# Side-chain replacements in a minibinder against guanylate kinase

The target was guanylate kinase from saccharomyceta.

Target sequence: MVGRPIVVSGPSGTGKSTLLKRLMGEYPDKFGFSISNTTRAPRQGEKDGVDYYFTSVEMFKKMIEKNEFIEWAQFSGNYYGTSIAAVKHVADVLKRTCILDIDMQGVKSVKQTDLNARFLFLSPPSIAELRKRLEGRGTETPESLEKRIAAATAEMEYAKTGAHDKIIVNDDLEKAYKEFKQFIFSEEV

Starting binder sequence: QDAAYARFRAHRFLFRFANSLAENDDGDDLASRLAAAAASNSDREIVKLLVRSASPDLIDELRDMSRDEIDALLSIFADNGREYLRRLRRSQ

Here is the predicted structure of the unmutated complex.
């Protein structure tokens, strides 16, 4: 059974990748990720529809104009993007539940689409706890630390607006993973 | 499946990194240094440049990445570095 796309967001360092990797290891055939579009030429051994959707610059720009990307960027003269169609392909063709591990801007972007995604926010226990963790790493200037705290605060404030279907506080990995699975396999969130 | 996630995560990093460069006047200089590192096939130099240039959130992301995820990321940046250098040589 293929579920709606699941958007997972939250400040870096909250254990998103750990939870996702554990989920994929336990259910190796249930989940998938969208394949990106790029305008760079394929390297030897790369296959269209597997490594990338290799896309002309002209077509990529038309897709931007038509709002067909969740997000995109230009780097060193090449374009990269995550298309709405690529997310749909995971469910419609690959028959897997699509996972989107994205930030706050990506969440806002997905909400503007017809993907009908489900939204999960993974939170640290508090901003104070996050600050302690960052200070414990010992390489931050005061200015750098405050920028990171400001970014995480903005993400947590956005989550408080009710932007997500579920907020999981990760203070215990086993408890968080249990809540994660309960949300993932629930059809009625 | 791990490879697909690693590639997806590397692209997420690229999107965020590229946006931060667009807000920074040093983007062209960084692109030149990245191209030089990629031309020498030095993964270590690419990582050093990313760590120096990435926002704090992106540095946290790098610290959280596995070997396979880092390899996917380095492949993206090495390819773009070599492409940038090739274009620069043609335009001059």

All structures and binding outcomes were predicted from models of the binder–target complex, and none was measured.

## Trial 1: R12I/A18N/Y84T

R12I/A18N/Y84T underperformed the starting design in silico. In binder helix 1, R12 had formed a salt bridge with target E71 and rested against I102, whereas isoleucine only grazed target D101. Binder A18 had contacted target F75, but the more polar asparagine lay against A73 instead. Position 84 remained marginal to the interface. Losing the charge pair or the F75 contact could each explain the decline, and the starting design stayed the baseline.

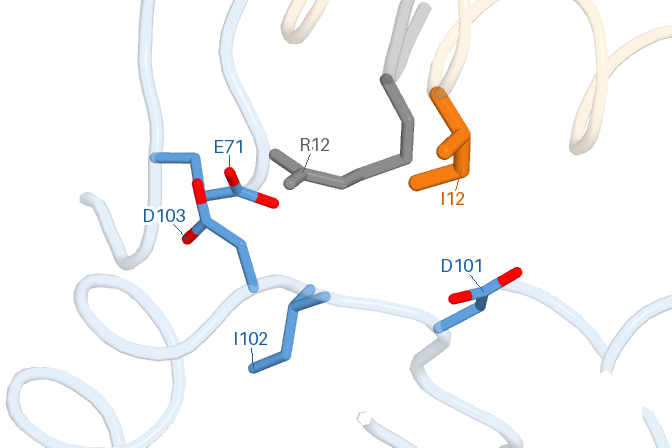
Binder replacement R12I near target E71, D101, I102 and D103, with the old side chain in gray, the new one in orange and target residues in blue. These views use one predicted model apiece and draw its polar contacts as dashes; only those that persist from model to model count as bonds in the text.

## Trial 2: Y5L/D60Y/S66M

With Y5L/D60Y/S66M, the binder was far less likely to bind, by the model, and was not retained. No reliable complex emerged, so only the former contacts could be assessed. Y5 in binder helix 1 had covered target L20, K21, M24 and F33, and D60 in helix 4 had paired with target R137 and R148. Binder loop residue S66 had scarcely reached the target. Shrinking a hydrophobic anchor while removing a well-matched charge probably did the damage.

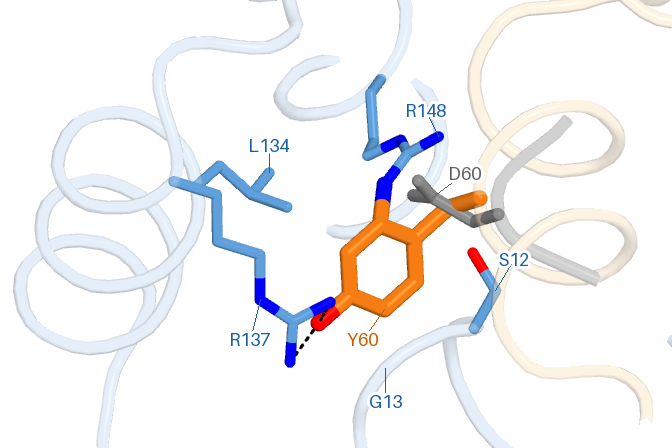
Binder replacement D60Y, with target S12, R137 and R148.

## Trial 3: F15I

F15I gave a much higher predicted affinity and became the baseline. In binder helix 1, phenylalanine had contacted target E71, Y80 and G81. Isoleucine kept these contacts and added W72 and A73 on the target strand. Binder N19 also gained a hydrogen bond to the target W72 backbone, and binder L30 reached target F75. The smaller, branched side chain may have let the helix settle more closely against the strands.

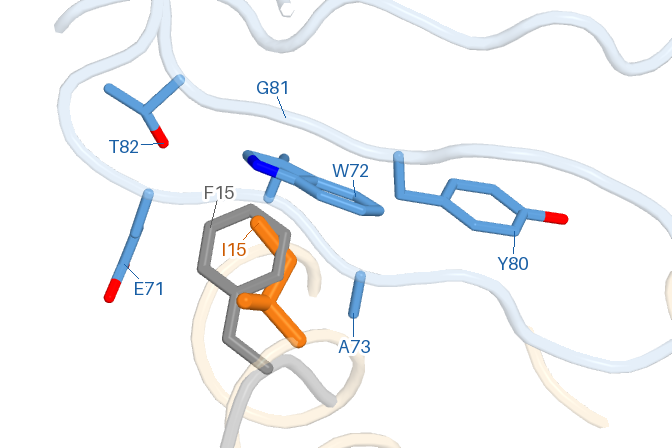
Binder replacement F15I, with target E71, W72, A73, Y80 and G81.

## Trial 4: H11I/I15L/E83L

The modelled interaction weakened with H11I/I15L/E83L, and the baseline was kept. Binder I11 still lay against target S36 and Y52 and reached Y80, but could not make histidine's hydrogen bonds. Binder L15 lost target G81, while L83 in helix 5 gave up a salt bridge to target R43. The N19 and L30 contacts gained in trial 3 also disappeared. Both the lost polar bonds and the altered shape at position 15 were plausible causes.

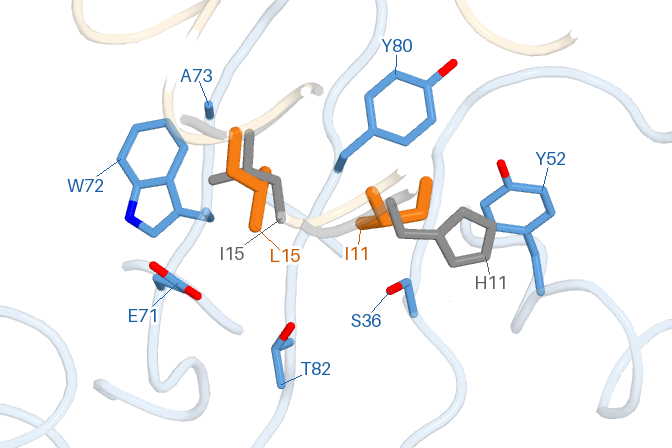
Binder replacements I15L and H11I, with target S36, Y52, E71, W72, A73 and Y80.

## Trial 5: A31M/R63T/E69L

Predicted affinity fell after A31M/R63T/E69L, so none was carried forward. M31 in binder helix 2 added contact with target F75 and S76. However, T63 in helix 4 lost arginine's salt bridge to target E140, and L69 in helix 5 lost glutamate's bridge to target K21. These losses apparently outweighed both the added packing and the removal of a positive charge near target R137 and R148.

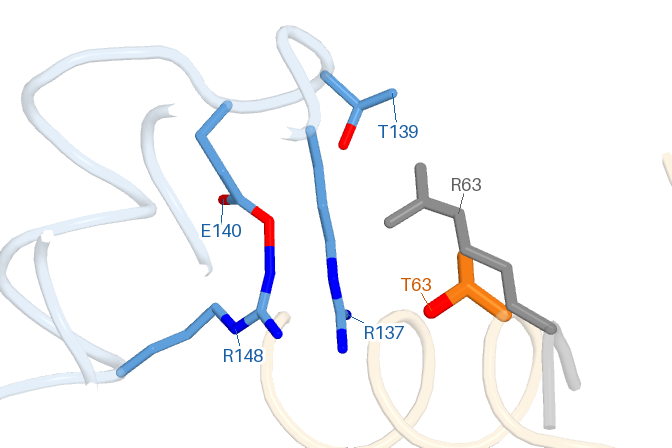
Binder replacement R63T, with target R137, T139, E140 and R148.

## Trial 6: D2H

D2H left predicted affinity essentially unchanged and was not adopted. Neither residue at this position in binder helix 1 engaged the target consistently. Binder Q1 lost its hydrogen bonds and binder R12 its salt bridge to target D103, while binder R63 gained contact with target T139, all with little net effect.

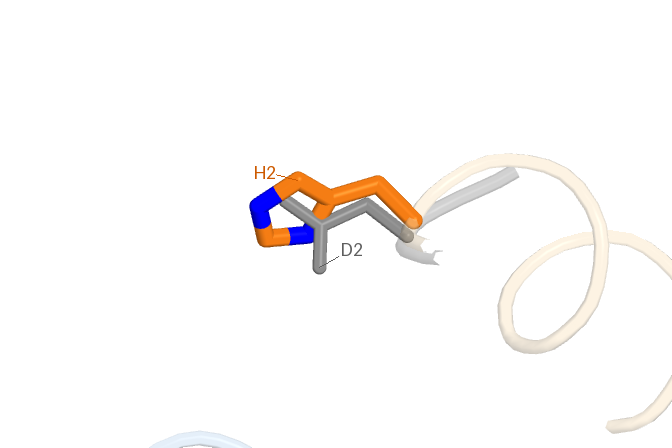
Binder replacement D2H, with no target residue near enough to be drawn.

## Trial 7: R9H/R63E/R82Y

R9H/R63E/R82Y underperformed the baseline by a wide margin in silico and was discarded. The model could not place this binder reliably. Previously, binder R9 had sat near the like-charged target K21, binder R82 had only brushed target R43, and binder R63 had paired with target E140. Reversing the charge at position 63 may have turned that attraction into repulsion, although the other replacements could also have contributed.

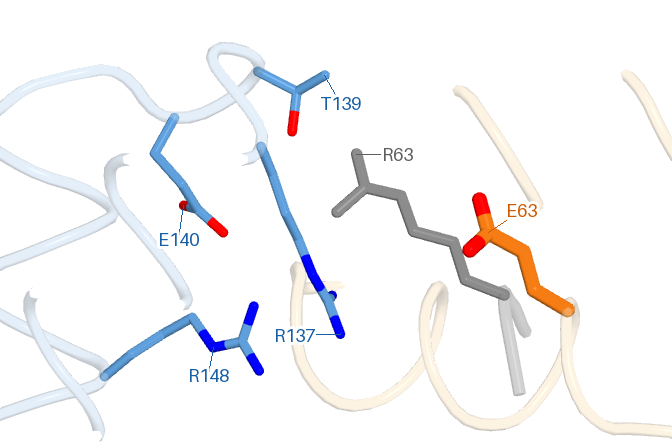
Binder replacement R63E, with target R137, T139, E140 and R148.

## Trial 8: D28P/D57E/D60E

The binder was about as likely to bind after D28P/D57E/D60E, by the model, and the baseline stood. Position 28 in binder helix 2 made no consistent contact before or after. In helix 4, E57 reached target A151 but approached the acidic E155. Binder E60 preserved the salt bridges to target R137 and R148, while losing a hydrogen bond to S12 and nearing E140. Position 60 thus appeared to tolerate either acidic side chain.

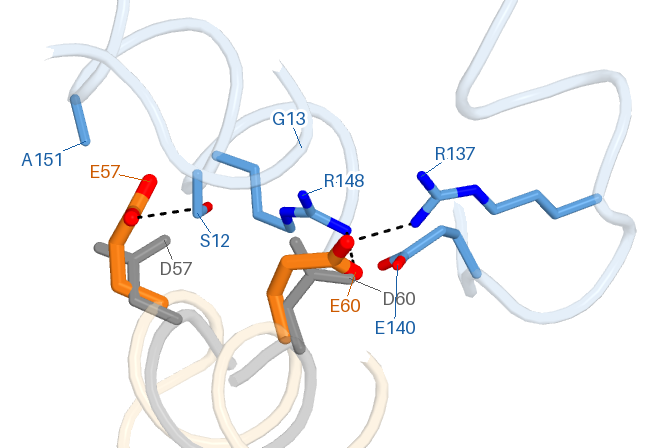
Binder replacements D60E and D57E, with target S12, R137, E140, R148 and A151.

## Trial 9: R12H

R12H performed on a par with the baseline in silico, and arginine was retained. Binder R12 had formed salt bridges with target E71 and D103. Histidine instead hydrogen-bonded to E71 and the D103 backbone, and kept the contact with I102. This suggested that hydrogen bonding could substitute for a full positive charge in this acidic patch.

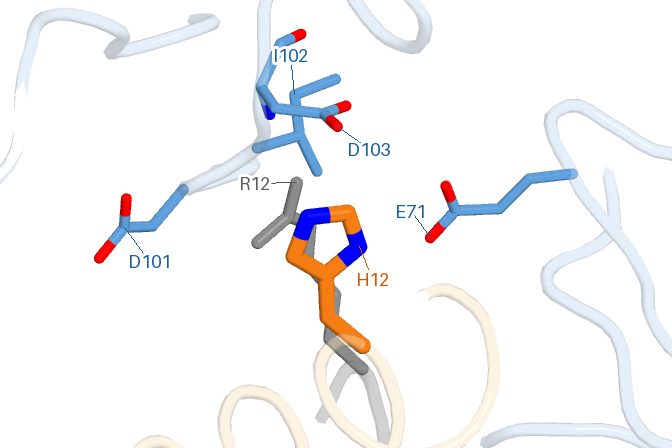
Binder replacement R12H, with target E71, D101, I102 and D103.

## Trial 10: R12E/I15V/I76T

R12E/I15V/I76T lowered predicted affinity and was set aside. Binder E12 placed a negative charge beside target E71 and D103, where arginine had formed salt bridges. The shorter binder V15 touched only target A73, losing E71, W72, Y80 and G81. Position 76 in helix 5 stayed at the fringe of target Y52. Charge repulsion and an underfilled site were both likely contributors.

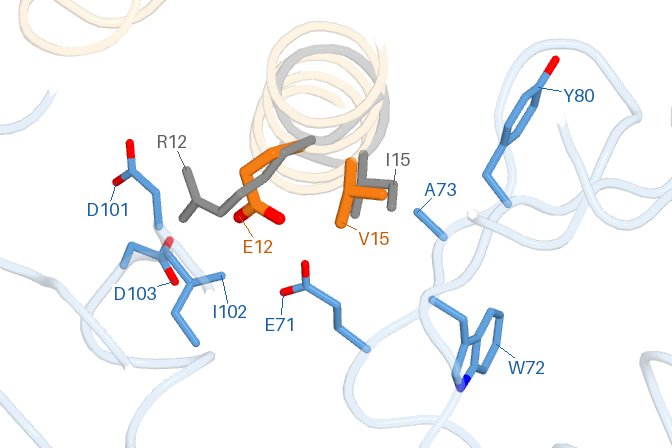
Binder replacements I15V and R12E, with target E71, W72, A73, Y80 and D103.

## Trial 11: D79A/N80A

The modelled interaction grew stronger with D79A/N80A, which became the baseline. In binder helix 5, D79 had formed a salt bridge with target R43 but also lay near the acidic E46. Alanine instead rested against R40 and R43. Binder A80 kept the contact with target F75 while giving up asparagine's hydrogen bond to Y80. Relief of repulsion or a closer fit of small, helix-favoring residues may have outweighed the lost polar bonds, though neither replacement was tested alone.

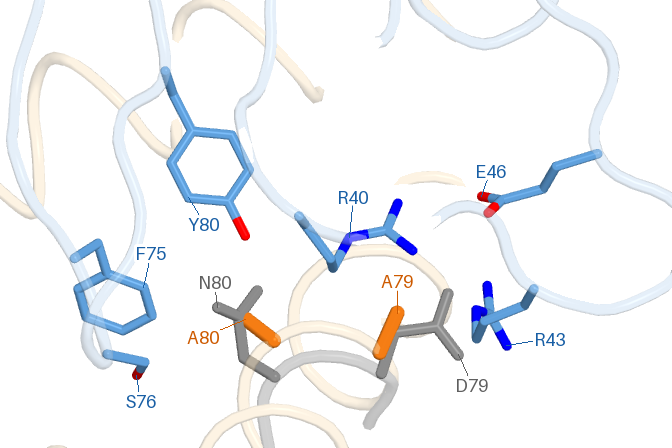
Binder replacements N80A and D79A, with target R40, R43, E46, F75 and Y80.

## Trial 12: N19R/A79D/R87E

N19R/A79D/R87E made the binder less likely to bind, by the model, and was not kept. R19 in binder helix 1 retained the hydrogen bond to the target W72 backbone and added a salt bridge to E71. Binder D79 paired with target R40 and R43 but again approached E46. In helix 5, E87 lost arginine's hydrogen bonds to target G77 and N78. That loss or the renewed repulsion may have offset the new salt bridges.

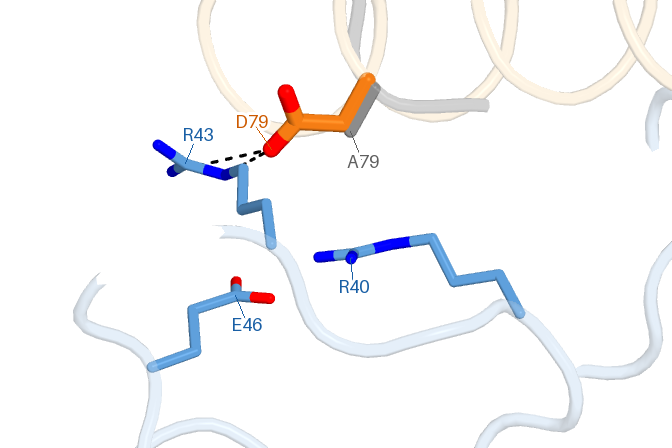
Binder replacement A79D, with target R40, R43 and E46.

## Trial 13: H11R/L14H/E83D

H11R/L14H/E83D outperformed the baseline in silico and replaced it. Binder R11 stayed against target S36 and Y52 and kept the hydrogen bond to the D51 backbone, while trading one to S36 for one to the S34 backbone. Binder H14 contacted target F75 and Y80, as leucine had. Binder D83 remained against target R40 and added a hydrogen bond to N78. The revised hydrogen bonding may have helped, but no single replacement could be credited.

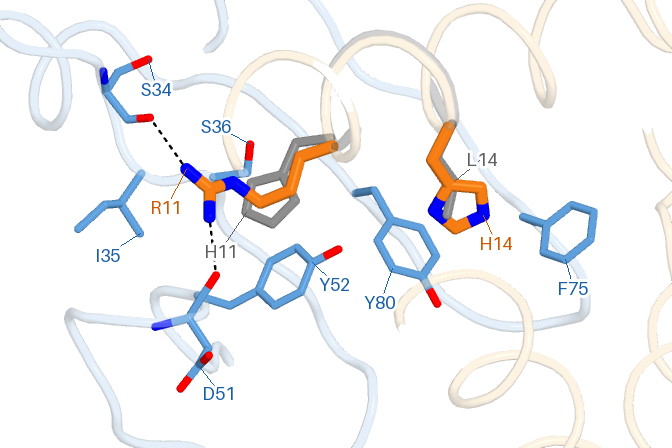
Binder replacements H11R and L14H, with target S34, S36, D51, Y52, F75 and Y80.

## Trial 14: Q1W/S75V

Predicted affinity was lower with Q1W/S75V, leaving the baseline unchanged. At the binder's N-terminus, glutamine had only skimmed the target, whereas tryptophan lay across target K21, M24, G25 and P28. Position 75 in binder helix 5 made no consistent contact in either form. The contacts did not explain the decline.

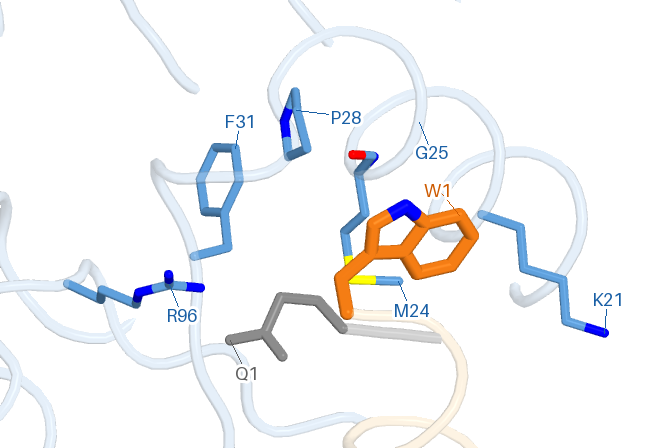
Binder replacement Q1W, with target K21, M24, G25 and P28.

## Trial 15: H14Y

H14Y weakened the modelled interaction and was not adopted. Tyrosine in binder helix 1 contacted target F75 and Y80, just as histidine had, but binder F17 and A80 both lost contact with target F75. The larger ring may have crowded a site that had accommodated leucine and histidine.

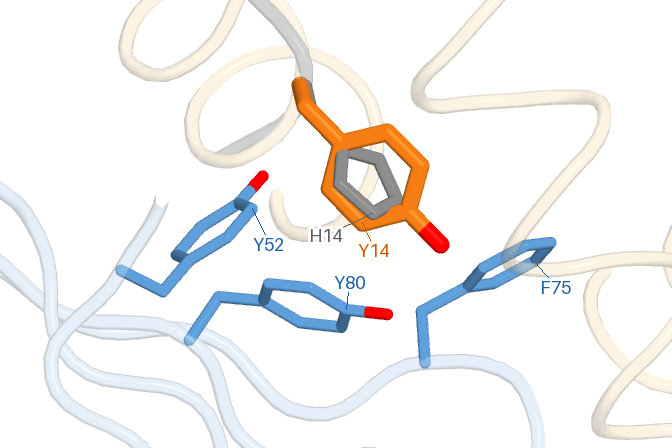
Binder replacement H14Y, with target Y52, F75 and Y80.

## Final design and target preferences

The best design came from trial 13 and carried H11R/L14H/F15I/D79A/N80A/E83D. It far outperformed the starting design in silico, and its interface was predicted with confidence.

Final binder sequence: QDAAYARFRARRFHIRFANSLAENDDGDDLASRLAAAAASNSDREIVKLLVRSASPDLIDELRDMSRDEIDALLSIFAAAGRDYLRRLRRSQ

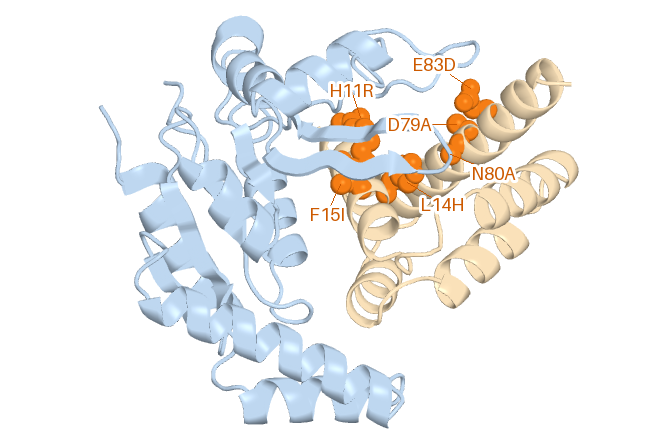
The final complex, with the target in pale blue, the binder in pale orange and side chains that differ from the start as orange spheres.

The predictions favored an interface built on binder helix 1. Isoleucine at position 15, against target E71, W72, Y80 and G81, gave the only gain traced to a single replacement, and variants containing leucine or valine there fared worse. Target F75 was surrounded by binder H14, F17, A18, L21, L30, L34 and A80, with a medium-sized residue preferred at position 14. The aromatic binder residues Y5 and F8 covered the hydrophobic surface around target F33, although neither was tested alone.

Around this core, the models favored hydrogen-bond donors at binder position 11, near target S34 and D51, at position 12, near target E71 and D103, and at position 87, near the target S76–G77 loop. The best design also kept an acid at binder position 60 for target R137 and R148, arginine at 63 for target E140, and glutamate at 69 for target K21. In helix 5, alanines at 79 and 80 were favored as a pair, and D83 hydrogen-bonded to target N78.

The predictions argued against tyrosine at binder position 14 and, on the evidence of combined replacements, against acids at 12, 63 or 87 and nonpolar residues in place of the main polar contacts. Extra salt bridges or added hydrophobic bulk did not reliably raise predicted affinity.